The binder covers a surface made largely of a loop rich in aspartates, with an exposed leucine and proline, flanked by helical residues. This surface belongs to a structural protein from Pseudomaricurvus alkylphenolicus, and the sequence may represent one domain of it.

Target: MAPGNPKGPRGIRNNNWLNIRYNPANNWDGQTGADPDGFAIFSTPEFGIRAAAKLITNYRDFHGIDTIRGIIERWAPDSENNTDAYIQHVSDYLHYDPDLPIDLDVYMSLLLHIMAVHENGRMALPGNTEDVIGPGMELAGYARPSPITYAGIS

Starting design, a 92-residue minibinder: QETPAELAARLREVRDAAKELYEELKTLSPAERIEKAREFLERFKGLSPRAKFHLNTLLGGIFGALKRGDPNADAIFQKAVDDLDEVIRALE

Structure prediction before any mutation:
């Protein structure tokens, strides 16, 4: 049984902060099973983050999806109001137009962070959320956010 | 990898190109603005991650202000330019 916070939202309990659906055609590193509602379970949250980064990258590489709107529409299809609110939440956090091409090398960490907040609520995430996202992104082949990105040059 | 002097030079290129882009965008439709932005991003696709961060910050601010019709769009853009100039000076 993969340990997540047993009291938290589903994404936290499953070490699957981005709520990736279980798909038997996928064999994600660190995936240990699926929950009763069909969501993947990972052994650590870093592996859940790795899978999310890989999926978003696949949207770009195999489907030509390179905007916040396109990513979120594929991630969370369905209700216009729910999906539009998600797009707005992400776009506002990144200060980036949802219809502009987005550079994943620059934005992946912030994108994963705000999506995790949207999926679980800010209060459910650990205070050191970046200590999970960084290693998870590295597992997916991305560089960790540089100090210059967060602190600026000055 | 990239030296501070090389980064400063690339950031000056980005700044100068962004000033031209901003004036163009003010006269364009929303669809034309997206097309112009793709061209701009393609022009600078070879930037280091440090330089790309500043480019994307500038671009996002420009588009946000213009899209919402902010009466202070010029001042918002000028503030972003001034902030980038401060970064450039710190590298020199």
């Amino acid at each position: 049984m993969a340990p997540g916070n047993p009291k938290g939202p589903r994404g936290i309990r499953n070490n699957n902060w981005l709520n990736i659906r279980y798909n038997p055609a996928n064999n994600w590193d660190g995936q240990t099973g699926a929950d009763p509602d069909g969501f993947a379970i990972f052994s650590t949250p870093e592996f859940g983050i790795r899978a999310a980064a890989k999926l978003i990258t696949n949207y770009r590489d195999f489907h030509g999806i390179d905007t916040i709107r396109g990513i979120i529409e594929r991630w969370a299809p369905d209700s216009e109001n729910n999906t539009d609110a998600y797009i707005q939440h992400v776009s506002d956090y990144l200060h980036y137009d949802p219809d502009l091409p987005i550079d994943l090398d620059v934005y992946m960490s912030l994108l994963l962070h705000i999506m995790a907040v949207h999926e679980n609520g800010r209060m459910a995430l650990p205070g050191n959320t970046e200590d999970v996202i960084g290693p998870g992104m590295e597992l997916a082949g991305y560089a960790r956010p540089s100090p210059i990105t967060y602190a600026g040059i000055s | 990898q990239e030296t501070p002097a090389e980064l400063a030079a690339r950031l000056r290129e980005v700044r100068d190109a962004a000033k031209e882009l901003y004036e163009e965008l003010k006269t364009l439709s929303p669809a034309e603005r997206i097309e112009k932005a793709r061209e701009f991003l393609e022009r600078f696709k070879g930037l280091s991650p440090r330089a790309k961060f500043h480019l994307n910050t500038l671009l996002g601010g420009i588009f946000g202000a213009l899209k919402r019709g902010d009466p202070n769009a010029d001042a918002i853009f000028q503030k972003a330019v001034d902030d980038l100039d401060e970064v450039i000076r710190a590298l020199e």

All structures and binding outcomes here are computed predictions, with no measured affinities behind them.

At the start, the binder's second helix presents I34, R38 and L41 to target D66 and D99 through P101. Its third helix reaches from target T149, across V106 and Y107, to L100 and D97. Each mutant is made from, and compared with, the best binder so far, called the working design. Edited positions are always the binder's.

The first mutant combines N to E at position 56 with F to H at position 63. Binder N56 rests against target Y107, and F63 against target L100. Probably, this pair leaves the binder holding the target far less tightly. No reliable bound arrangement emerges, so contacts cannot explain the loss, and the starting design stays.

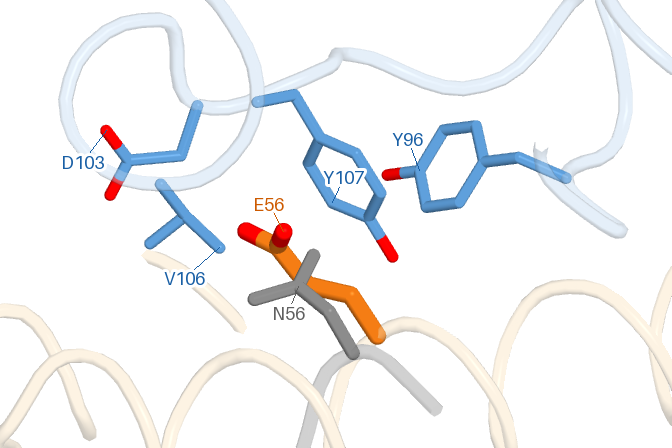
N to E at position 56 near target Y96, D103, V106 and Y107, with the old side chain gray, the new one orange and target residues blue. Dashes in these pictures mark polar contacts in a single prediction; the text counts only contacts that most of the models share.

Next come R to Y at position 38 and F to V at position 53. Binder R38 forms a salt bridge with target D66 and lies against P101, while binder F53 touches target T149. Following these edits, the binder is predicted to bind much less tightly. Its placement is too uncertain to assign a cause, and both edits are dropped.

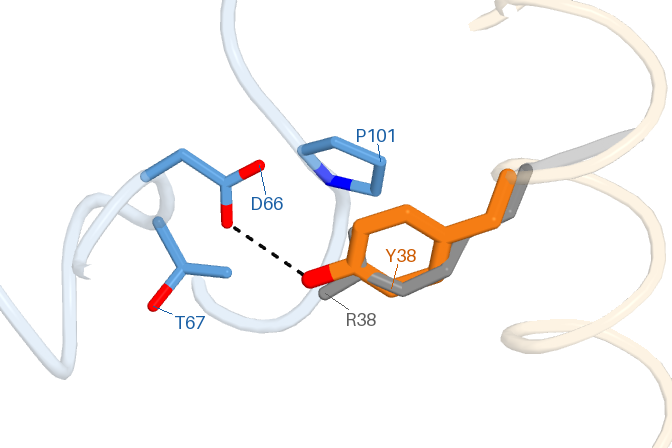
R to Y at position 38, with target D66, T67 and P101.

The binder is changed by R to D at position 50, where the arginine has no lasting contact with the target. What follows for predicted binding is enhancement. Binder D50 hydrogen-bonds to target S146 and T149 and rests against the latter. A carboxylate suits these hydroxyl-bearing residues, although removing the long, positive arginine may also account for the gain. The edit is carried forward.

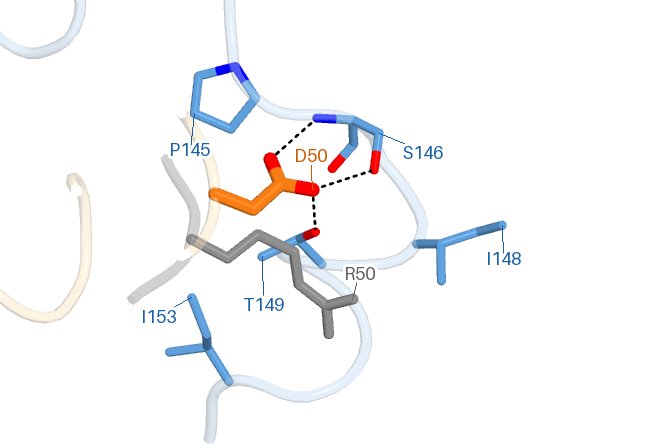
R to D at position 50, with target P145, S146, I148, T149 and I153.

K to R at position 45 and P to I at position 49 replace two residues that make no consistent target contact. Probably, the pair leaves the binder binding more tightly. Binder R45, in a loop, still does not engage the target, but I49 meets target D105 and P145. This added packing is a plausible cause, though neither edit is tested alone. Both enter the working design.

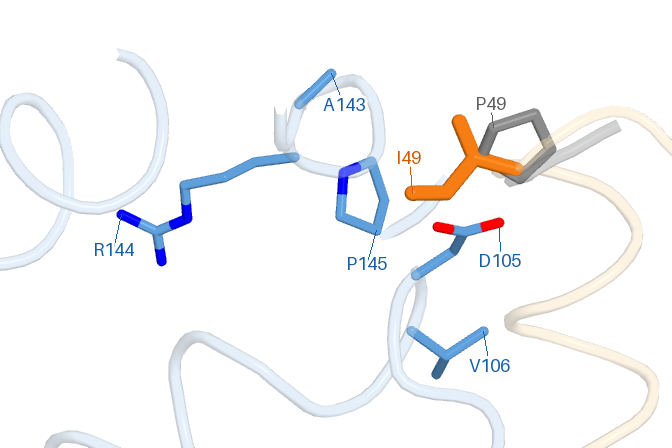
P to I at position 49, with target D105, V106, A143, R144 and P145.

R to A at position 38 replaces the side chain that pairs with target D66 and touches P101. Following this edit, the binder is expected to bind less tightly. Alanine still reaches target P101 but cannot form the salt bridge, and binder I34 and L41 lose touch with target L100 and P101, respectively. The arginine seems to hold this part of the second helix against the target, and it is retained.

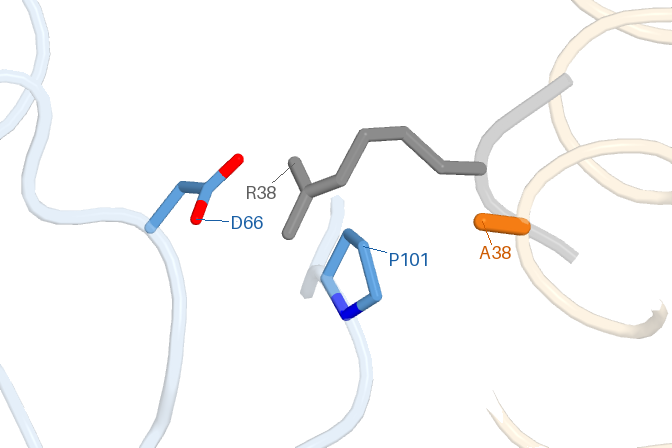
R to A at position 38, with target D66 and P101.

The binder is changed by F to H at position 53 and N to S at position 56. In the working design, F53 contacts target V106, T149, Y150 and I153, and N56 contacts target V106 and Y107. The computed result is stronger binding. Binder H53 keeps target V106 and T149, while S56 keeps target Y107. The reduced contacts do not explain the gain, although smaller side chains may let the helix settle more comfortably. Both edits are kept.

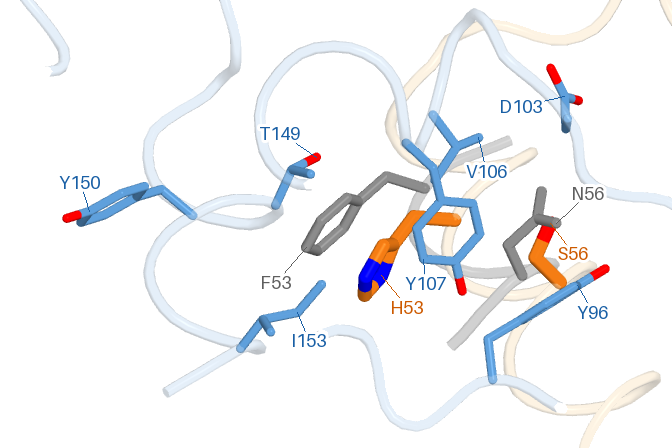
F to H at position 53 and N to S at position 56, with target residues including V106, Y107, T149, Y150 and I153.

L to A at position 41 shortens a side chain that sits against target P101. The edit is predicted to leave the binder binding far less tightly. Alanine makes no stable target contact, which suggests that the hydrophobic reach of leucine is needed to cover the proline ring. Binder L41 stays.

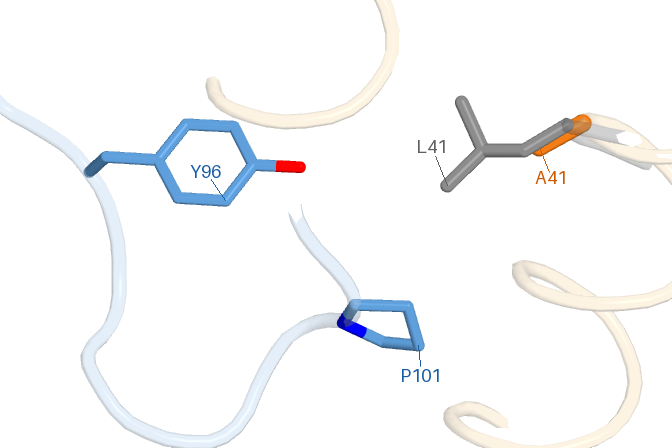
L to A at position 41, with target Y96 and P101.

Another mutant pairs R to K at position 38 with L to W at position 59. Binder R38 engages target D66 and P101, and L59 lies against target L100. Following these edits, modelled binding is much weaker. Lysine keeps its charge and the contact with target P101 but makes no salt bridge, tryptophan only grazes target L100, and binder L41 loses target P101. A shorter reach at 38, excess bulk at 59, or both may be responsible. Neither edit is kept.

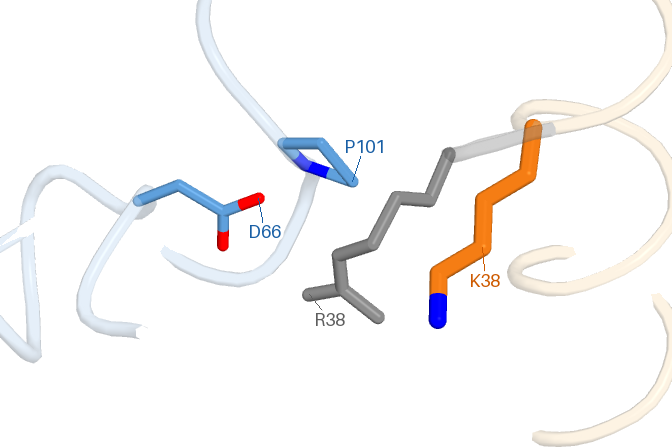
R to K at position 38, with target D66 and P101.

The binder is changed by S to K at position 56 and K to Y at position 67. Binder S56 touches target Y107, while K67 forms salt bridges with target D97 and D99. What follows for predicted binding is severe impairment. The binder shifts on the target, with K56 against target V106, Y107 and L110, and Y67 against target D97 and P98. Lost charge pairing and crowding at 56 are both likely contributors, and the working design stands.

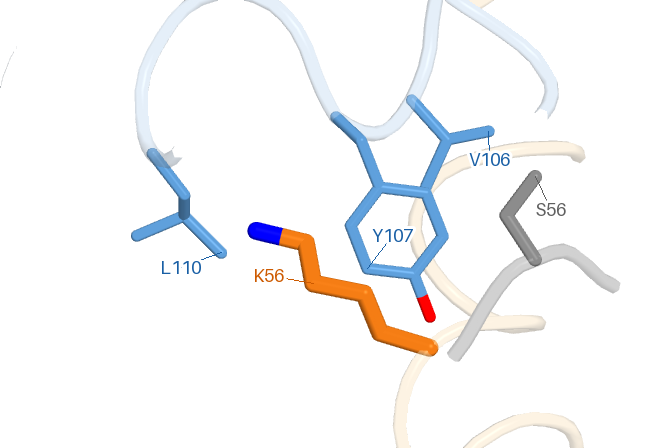
S to K at position 56, with the old binder overlaid on the new pose beside target V106, Y107 and L110.

G to N at position 60 adds a side chain where glycine only brushes target L100. Probably, this leaves the binder binding more tightly. Binder N60 hydrogen-bonds to the backbone of target H95 and D97 and lies against Y96 and L100. An amide can both donate and accept hydrogen bonds, which appears to suit the exposed backbone of this loop. The edit joins the working design.

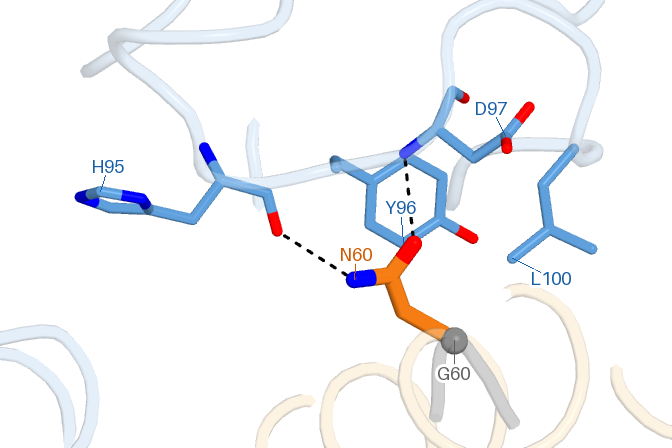
G to N at position 60, with target H95, Y96, D97 and L100.

R to Y at position 38 is now made alone, replacing the arginine that meets target D66 and P101. Following this edit, the binder is predicted to bind less tightly. Tyrosine touches both target residues and hydrogen-bonds to D66, while binder I34 and A37 gain contacts with target L100 and P101. A neutral hydrogen bond and extra packing apparently do not make up for the salt bridge, so R38 remains.

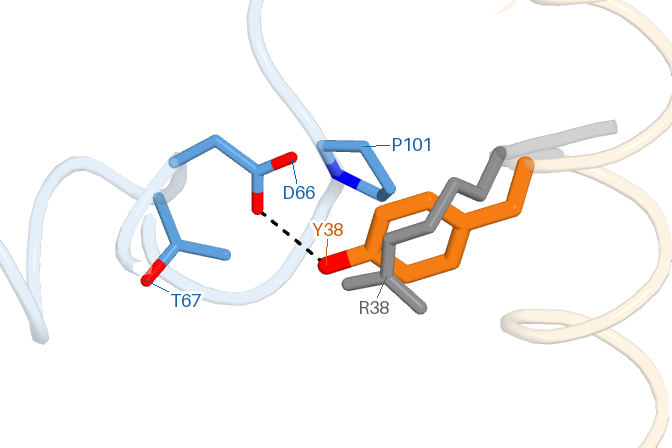
R to Y at position 38, beside target D66, T67 and P101.

The binder is changed by K to F at position 52 and F to Y at position 63. Binder K52 forms salt bridges with target D103 and D105, and F63 rests on target D97 and L100. The computed consequence is a large loss of binding. Binder F52 lies against target D103 and V106, while Y63 keeps the same partners as before. The missing salt bridges are the more evident cause, but a cost from the added hydroxyl cannot be excluded. Both edits are dropped.

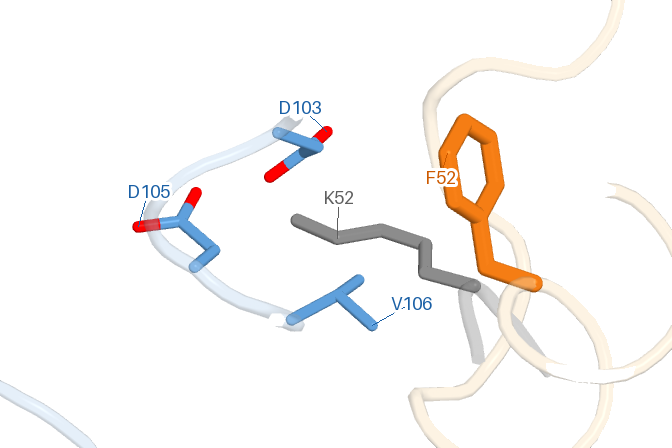
K to F at position 52, with target D103, D105 and V106.

S to M at position 56 lengthens a side chain that touches only target Y107. This probably leaves the binder binding less tightly. Methionine reaches target Y96, I102, D103, V106 and Y107, so wider contact does not bring better predicted binding here. It may crowd the site or shield target D103 from water. Binder S56 is retained.

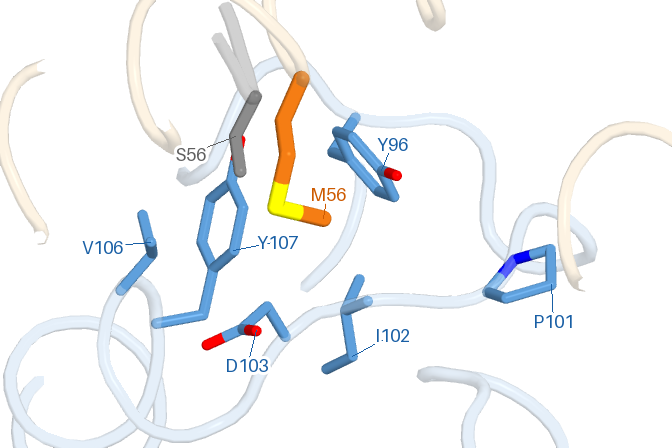
S to M at position 56, with target Y96, P101, I102, D103, V106 and Y107.

L to I at position 59 and F to K at position 63 alter two residues that cover target L100, with F63 also touching target D97. Following these edits, the binder is expected to bind far less tightly. It moves on the target, I59 scarcely reaches target L100, and K63 touches that leucine without pairing with target D97. Together, the edits probably disrupt the hydrophobic fit around the leucine, and neither is kept.

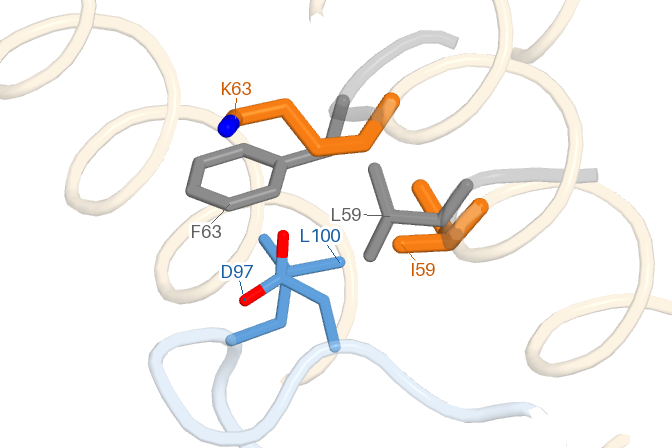
F to K at position 63 and L to I at position 59, with target D97 and L100.

The binder is changed by D to P at position 50 and K to R at position 52. By now binder D50 only skims target S146 and T149, while K52 pairs with target D103 and D105. What follows for predicted binding is essentially no net effect. Binder P50 has no persistent target contact, R52 keeps both salt bridges, and I49 gains contact with target D105 and V106. Either positive residue seems able to serve at 52, and the earlier hydrogen bonds from 50 appear dispensable. The working design is unchanged.

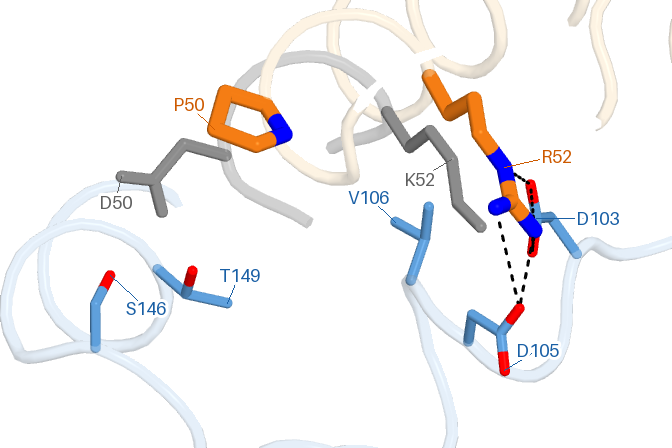
K to R at position 52 and D to P at position 50, with target D103, D105, V106, S146 and T149.

The best design overall is the mutant that introduces N60, which also carries R45, I49, D50, H53 and S56. It is predicted to bind far more tightly than the starting design, and its interface is modelled with confidence.

Final design: QETPAELAARLREVRDAAKELYEELKTLSPAERIEKAREFLERFRGLSIDAKHHLSTLLNGIFGALKRGDPNADAIFQKAVDDLDEVIRALE

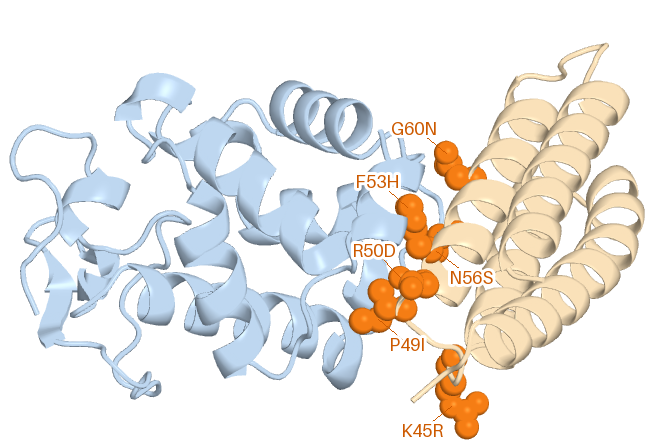
The final complex, with the target pale blue, the binder pale orange and side chains that differ from the start as orange spheres.

The predictions favor a binder that covers target L100 and P101 with hydrophobic side chains and meets the surrounding aspartates with positive charges. Binder I34 and L41 cover the proline, and L59 and F63 the leucine. Binder R38 pairs with target D66, a lysine or arginine at 52 with target D103 and D105, and K67 with target D97 and D99. The support for positions 52, 59, 63 and 67 comes from paired edits and is less direct than that for 38 and 41.

The predictions also favor asparagine at 60 to bond with the target's loop backbone, and a small serine at 56 together with histidine at 53. Aspartate is preferred to arginine at 50, and I49 helps as a pair with R45, although none of these three holds a firm contact in the final complex. They disfavor giving up the salt bridges, shortening L41, reshaping the cover over target L100, and placing a long side chain at 56, even when it touches more of the target.